Fitting a minibinder to a MaoC-like domain-containing protein

How does a small protein grip a surface that is partly oily and partly charged? This site on a MaoC-like domain-containing protein mixes hydrophobic side chains with acids, bases and a strand's polar backbone. Covering the oily parts is favorable, but polar groups that lose their water need new partners. Every structure and outcome here comes from computation, and none is an experimental measurement.

Target sequence: MTAPMPTRTDGLWLDDLFVGRTFTSGEVELTATTIIEFASQYDPQPFHLDADAAQGTFFDGLVASGWHTAALTMRLYTDAFPLATGIIGGGVDVTWPSPAVAGDILHLEGAVEEITLSRSRPDRATVVASHQTINQHGEIRQKTTSRLLAWKRPD

Starting binder, 86 residues: GPIERQENLEFTFLDESSGELVLVKATLTTDRDAKGRKVYTSDAITEKGNSHTYVAKLPDDDGDDDANAQFDLDYFIPVLKKLAAQ

A model of the two together, with the target as the first chain:
Amino acid sequence: MTAPMPTRTDGLWLDDLFVGRTFTSGEVELTATTIIEFASQYDPQPFHLDADAAQGTFFDGLVASGWHTAALTMRLYTDAFPLATGIIGGGVDVTWPSPAVAGDILHLEGAVEEITLSRSRPDRATVVASHQTINQHGEIRQKTTSRLLAWKRPD
Amino acid sequence: GPIERQENLEFTFLDESSGELVLVKATLTTDRDAKGRKVYTSDAITEKGNSHTYVAKLPDDDGDDDANAQFDLDYFIPVLKKLAAQ
């Protein structure tokens, strides 16, 4: 059995991974303009669209949609964890401990938590990875656990 | 959980960057986690003093340890080779 075609030059294969391996991304800035642009398309609630309309709501100010934070997290994740075959997963568990706001500079820190080998597909394994999306002040905007496929390096 | 199987193995790998042969000693153990899944652990140390503990779980363990041994080595040998090259 053979791995699918790589999508990343010099990407990571299963034999580059081990439980406890860490990974870290670069940074991305969140702006009010991008908050409103995302929300207008995908989550058009007043507290994601307009700071004045957000006054008195649960958030009491303009905040990013949690799904916007998730999209940015995926971008950071591809940077932090460059699997050779791409990030291919069967499921994610996402929580938002605090909402992301304009002016946040986000980065991702994560680790490999678990590797489960496969008898039926011995060319690959399931990898559980956890990561956090954190702003410049150490505030956690998203916690993620994902189940990924990773392939052994082809000969 | 309690250790179900333990093997002490030695590997010799060529470090292609230096051209040297590097000895790696590994203790391979099998036990179970709290959910009953078989866990395969390799505690490894090279003759250069580099060490690491590699852990992987096995899917659906029906008790056939012979059928599982090659799958574990197919993962663990490449990671031990990388440890030898450090």

The binder's fourth strand pairs with the target backbone at Ile115 and Leu117, while its helix reaches from target Arg119 to target Asp15. Each design is compared with the incumbent, the best so far, and its mutations carry forward only if it takes over. Below, residues belong to the binder unless marked as the target's.

What happens with leucine in place of Val55 and aspartate in place of Asn68?

Prediction: The design ranks worse. In the incumbent, Val55 on the fourth strand only grazes target Val19 and Ile115, while Asn68 on the helix hydrogen-bonds to target Arg119. The variant has no reliable bound structure, and neither mutation can be blamed alone.

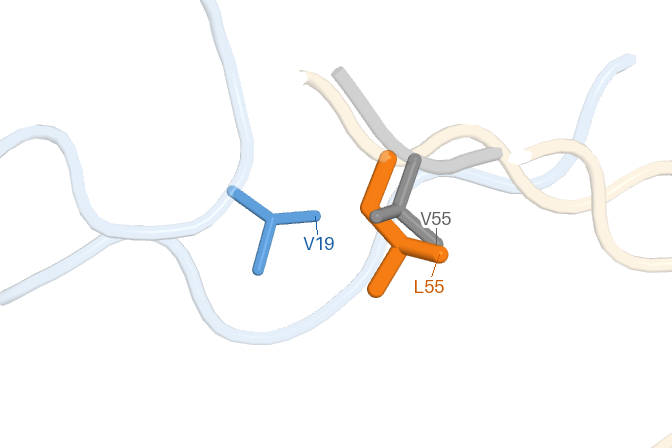
Leucine (orange) in place of Val55 (gray), overlaid on the incumbent's pose near target Val19 (blue). In every panel, a dashed line is a polar contact in that particular model; the text follows the consensus of the predictions, so the two can differ.

How does leucine in place of Val79, on the helix, fare?

Prediction: It ranks far better and becomes the incumbent. Valine rests against target Asp15, whereas the longer leucine reaches target Phe18. An aromatic ring suits a hydrocarbon side chain better than an acid does, which probably outweighs two losses elsewhere: the Asn68 hydrogen bond to target Arg119 and the Lys82 salt bridge to target Asp15.

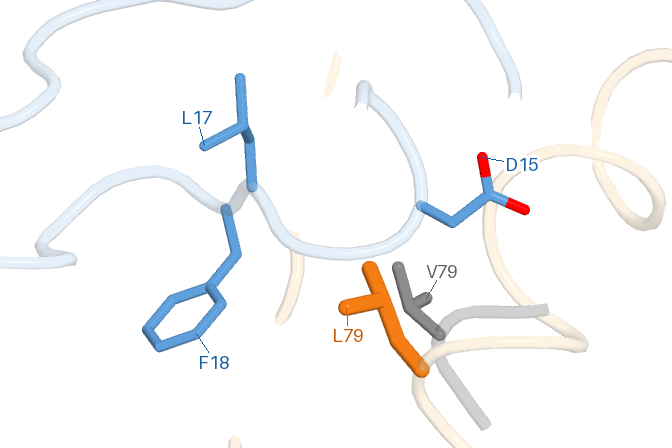
Leucine in place of Val79, with target Asp15, Leu17 and Phe18.

What about tryptophan in place of Asp74, also on the helix?

Prediction: This ranks far worse. Asp74 only brushes target Lys152, and the variant cannot be placed with confidence. Lost charge attraction or added bulk could matter, but so faint a contact does not explain the drop.

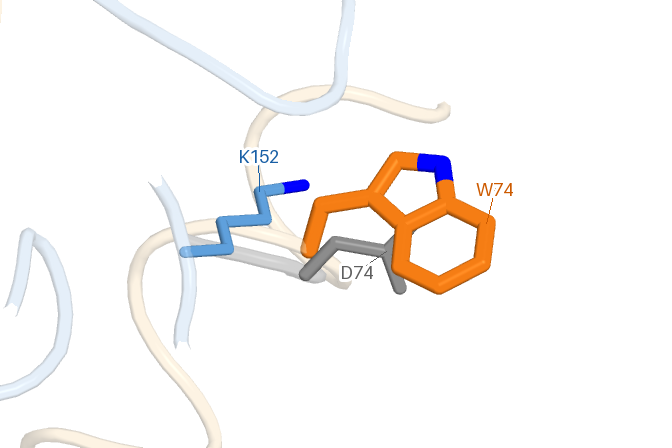
Tryptophan in place of Asp74, overlaid on the incumbent's pose near target Lys152.

What does leucine in place of Tyr75 do?

Prediction: The result is far worse, with no dependable pose. From the helix, Tyr75 lies against target Leu14, Ile115 and Leu117 and hydrogen-bonds to the backbone of target Leu17. Leucine lacks both the broad ring and the hydroxyl, so it presumably fills this spot less well.

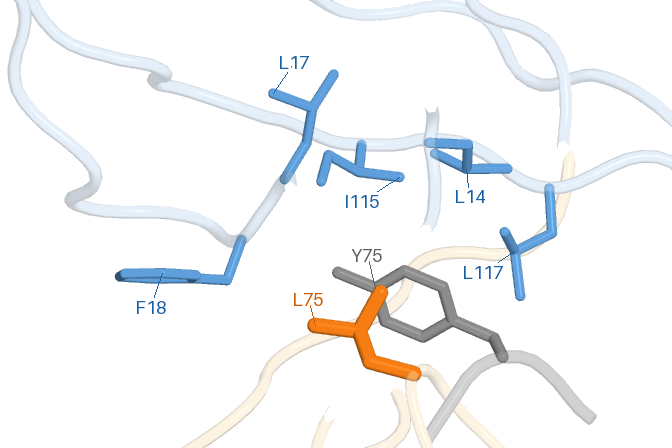
Leucine in place of Tyr75, overlaid on the incumbent's pose among target Leu14, Leu17, Phe18, Ile115 and Leu117.

And aspartate in place of Asn68, on its own?

Prediction: The ranking is about the same, and the incumbent stays. Asn68 now only skims target Arg119, and aspartate makes no lasting contact, so little is exchanged. This casts suspicion on Leu55 in the earlier pair, although Asn68 then had a hydrogen bond to lose.

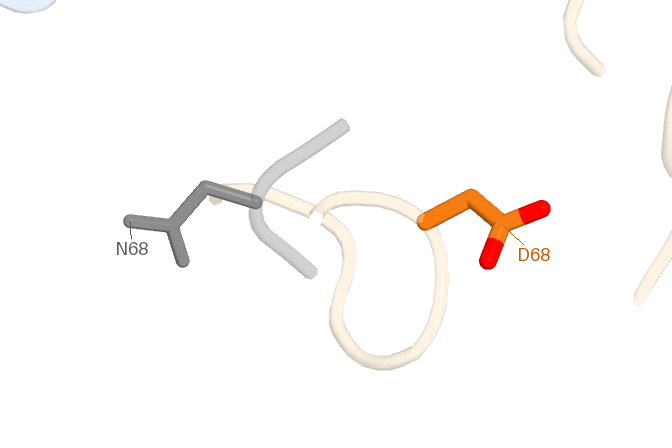
Aspartate in place of Asn68, with the incumbent overlaid on the new pose and no target residue near enough to draw.

What follows from glutamine in place of Asp62?

Prediction: The design ranks far worse. Asp62 sits in the loop between the fourth strand and the helix, just within reach of target Ser118 and Arg119. Its negative charge may help attract the arginine, but the neutral variant yields no trustworthy pose to check this against.

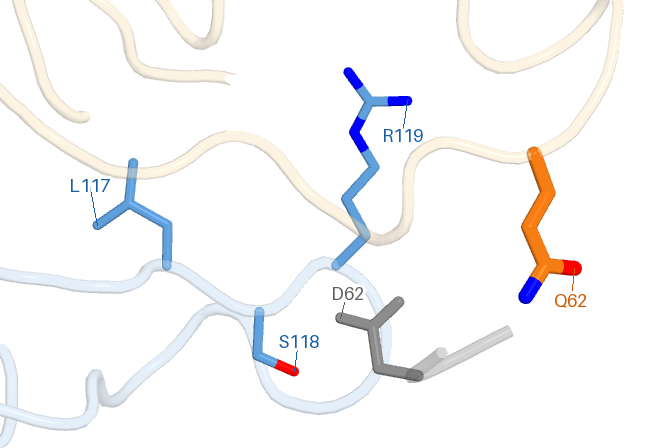
Glutamine in place of Asp62, overlaid on the incumbent's pose beside target Leu117, Ser118 and Arg119.

How do tryptophan in place of Phe71 and valine in place of Leu79 fare together?

Prediction: They rank far worse, and the pose is uncertain. On the incumbent's helix, Phe71 nestles against target Leu117, Ser118, Arg119 and Pro122, while Leu79 meets target Phe18. Restoring valine undoes a large gain and could account for the fall, so tryptophan's own effect is unknown.

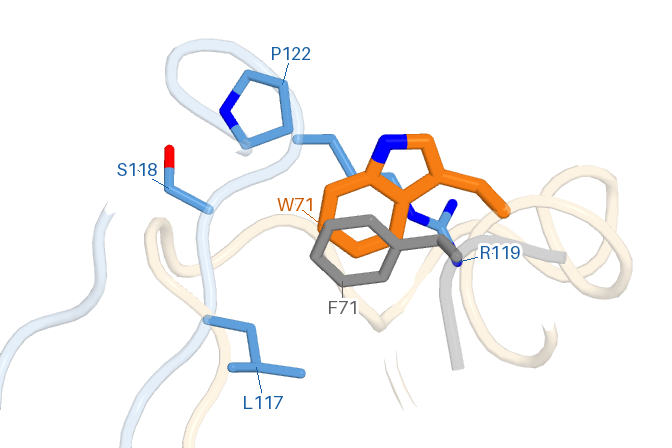
Tryptophan in place of Phe71, overlaid on the incumbent's pose with target Leu117, Ser118, Arg119 and Pro122.

What happens with aspartate in place of Pro59, just past the fourth strand?

Prediction: Ranking far better, this design takes over as incumbent. Proline leans on target Thr116, while aspartate forms a backbone-to-backbone hydrogen bond with target Leu117. Proline has no amide hydrogen and restricts the chain's shape, so replacing it plausibly lets the strand pairing extend. The gain may owe more to the backbone than to the acid.

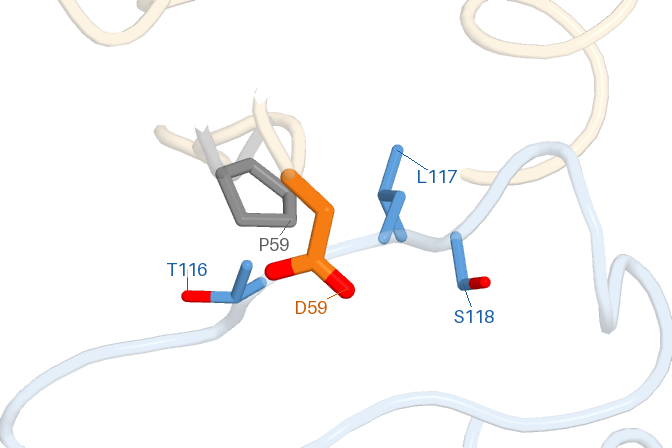
Aspartate in place of Pro59, with target Thr116, Leu117 and Ser118.

What about isoleucine in place of Phe13 with glutamine in place of His52?

Prediction: The pair ranks far worse. His52, on the fourth strand, presses against target Phe18, which glutamine hardly reaches, and a new contact between Leu58 and target Ser118 does not compensate. Position 13, on the first strand, has no stable target contact either way. Lost ring packing is a plausible cause, but a disturbed binder fold could contribute.

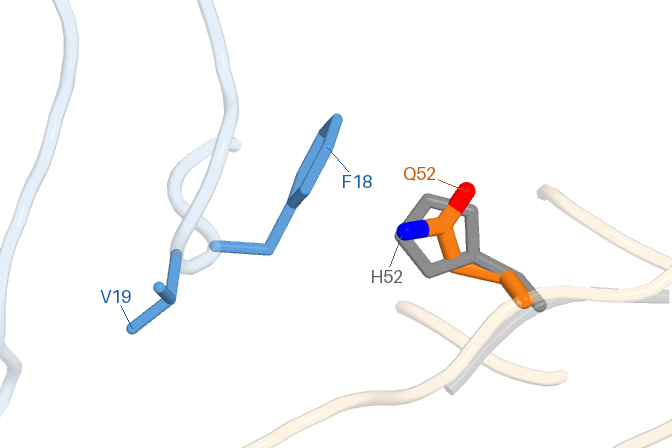
Glutamine in place of His52, with target Phe18 and Val19.

Where does a design land with leucine in place of Ala56 and lysine in place of Asp64?

Prediction: It ranks far worse and has no convincing pose. Ala56, on the pairing strand, sits against target Leu117, and Asp64 in the loop grazes target Arg119. Leucine might crowd the strands and lysine might repel the arginine, but the two effects cannot be separated.

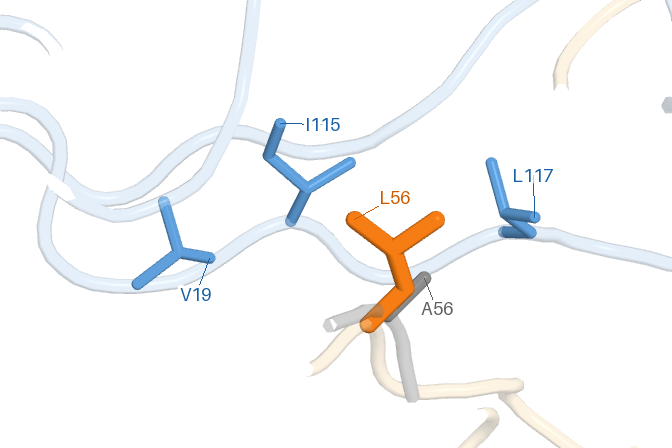
Leucine in place of Ala56, with target Val19, Ile115 and Leu117.

What does phenylalanine in place of Leu58, at the end of the fourth strand, do?

Prediction: This mutation ranks far worse. Leucine contacts target Leu117 and Arg119, and phenylalanine keeps both while adding target Ser118. The contacts do not explain the loss, though a rigid ring may fit awkwardly here.

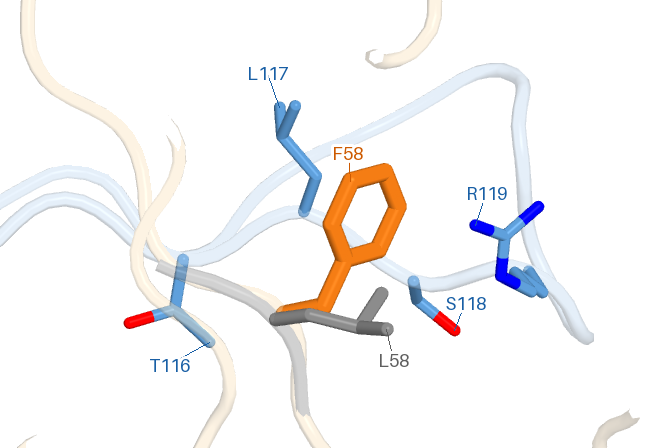
Phenylalanine in place of Leu58, with target Thr116, Leu117, Ser118 and Arg119.

How about histidine in place of Tyr54 and phenylalanine in place of Tyr75?

Prediction: Together they rank far worse. On the fourth strand, Tyr54 lies against target Phe18, which the smaller histidine only brushes. Phe75 keeps tyrosine's hydrophobic contacts but, lacking the hydroxyl, loses the hydrogen bond to the backbone of target Leu17. Either loss, or both, could be responsible.

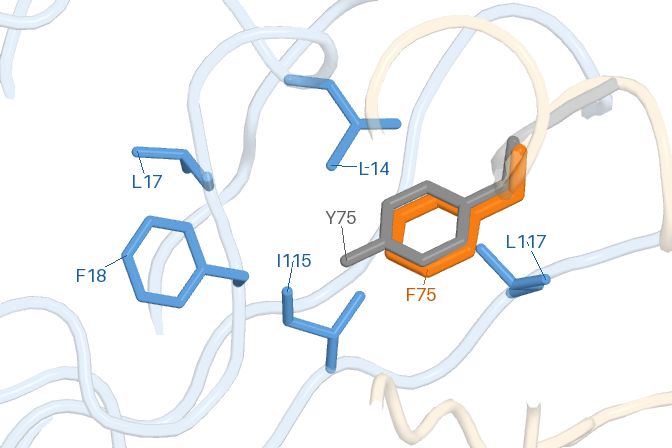
Phenylalanine in place of Tyr75, with target Leu14, Leu17, Phe18, Ile115 and Leu117.

What comes of valine in place of Leu58?

Prediction: The design ranks worse. The shorter valine still meets target Arg119 but no longer reaches target Leu117, probably giving up useful hydrophobic burial.

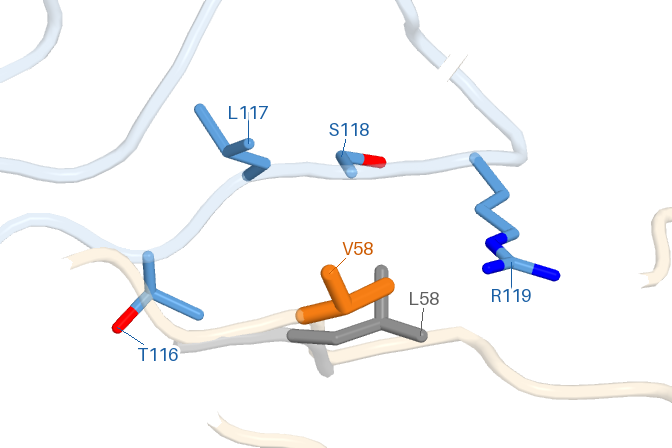
Valine in place of Leu58, with target Thr116, Leu117, Ser118 and Arg119.

And tryptophan in place of Tyr54?

Prediction: It ranks far worse. Both rings contact target Phe18, and Asp62 gains packing against target Arg119, so the contacts leave the result unexplained. The larger ring may sit less comfortably.

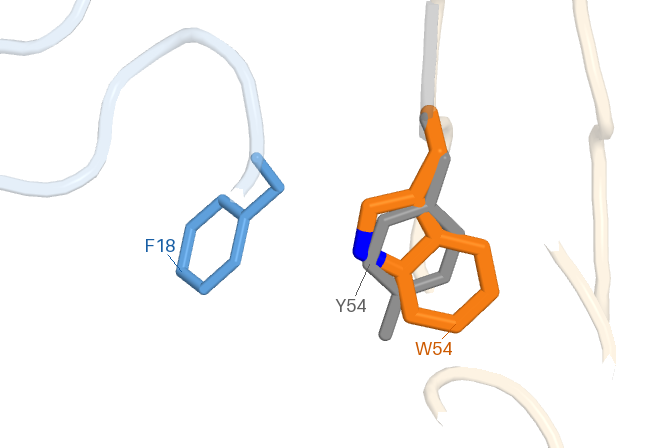
Tryptophan in place of Tyr54, with target Phe18.

How does tyrosine in place of Leu58 fare?

Prediction: The ranking is far worse, although tyrosine keeps leucine's contacts with target Leu117 and Arg119. Taken with phenylalanine and valine, this suggests a space fitted to leucine, where rings are too bulky and valine too short.

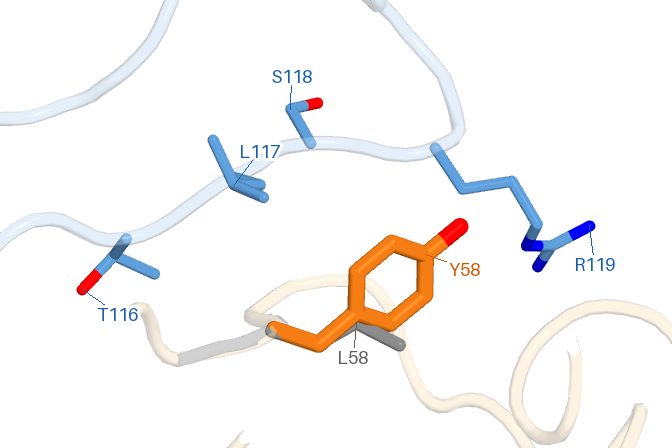
Tyrosine in place of Leu58, with target Thr116, Leu117, Ser118 and Arg119.

What happens with leucine in place of Ser42 and alanine in place of Asp72?

Prediction: The design ranks better, and both mutations pass into the new incumbent. Position 42, on the third strand, makes no persistent target contact before or after, and position 72, on the helix, only skims target Leu117 in both. The contacts offer no explanation. Alanine may steady the helix, or leucine the fold, but neither can be credited alone.

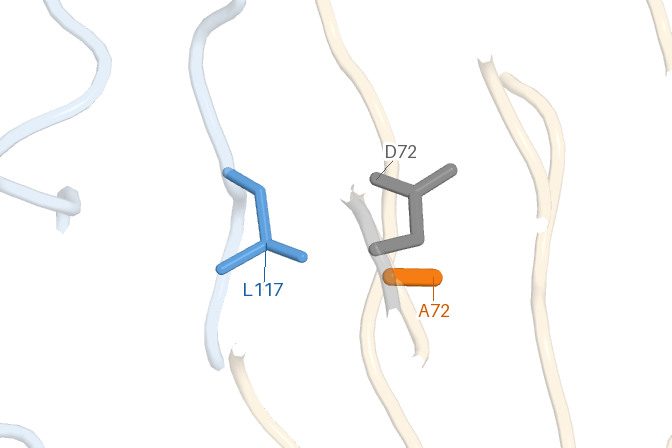
Alanine in place of Asp72, with target Leu117.

What does leucine in place of Tyr75 do in this background?

Prediction: It ranks worse. Leucine retains target Leu14 and Leu117 but loses target Ile115 and the hydrogen bond to the backbone of target Leu17. Leu79 gains a contact with target Leu17, apparently too little to replace what tyrosine supplies.

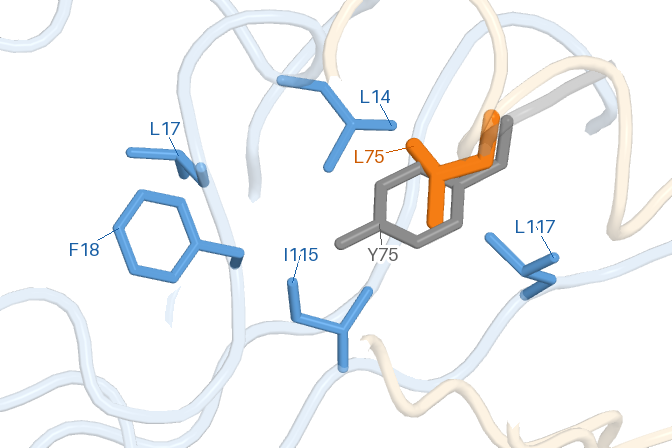
Leucine in place of Tyr75, with target Leu14, Leu17, Phe18, Ile115 and Leu117.

The best design overall carries leucine in place of Ser42, aspartate in place of Pro59, alanine in place of Asp72 and leucine in place of Val79. It ranks far better than the start, and its interface is predicted with confidence.

Final binder: GPIERQENLEFTFLDESSGELVLVKATLTTDRDAKGRKVYTLDAITEKGNSHTYVAKLDDDDGDDDANAQFALDYFIPLLKKLAAQ

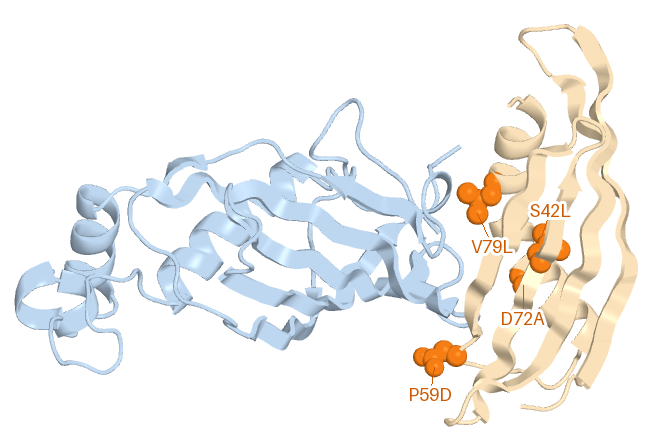
The final complex, with the target pale blue, the binder pale orange and side chains that differ from the start as orange spheres.

For this target, the predictions favor a strand whose backbone pairs with target Ile115 and Leu117 through positions 57 and 59, with a small Ala56 and a medium, aliphatic Leu58 against target Leu117. They favor surrounding target Phe18 with His52, Tyr54 and Leu79. On the helix, Phe71 covers the target's loop near Pro122, and Tyr75 supplies both a ring for packing and a hydroxyl for the target backbone.

Around that core, the modelled interface pairs complementary polar groups: Arg37 and Lys57 with target Glu114, Lys82 with target Asp16, Asp60 with target Ser118 and Ser120, and Asp62 with target Arg119. The predictions argue against proline at 59, valine at 79, rings or valine at 58, tryptophan at 54 or 74, leucine at 75 and neutral glutamine at 62.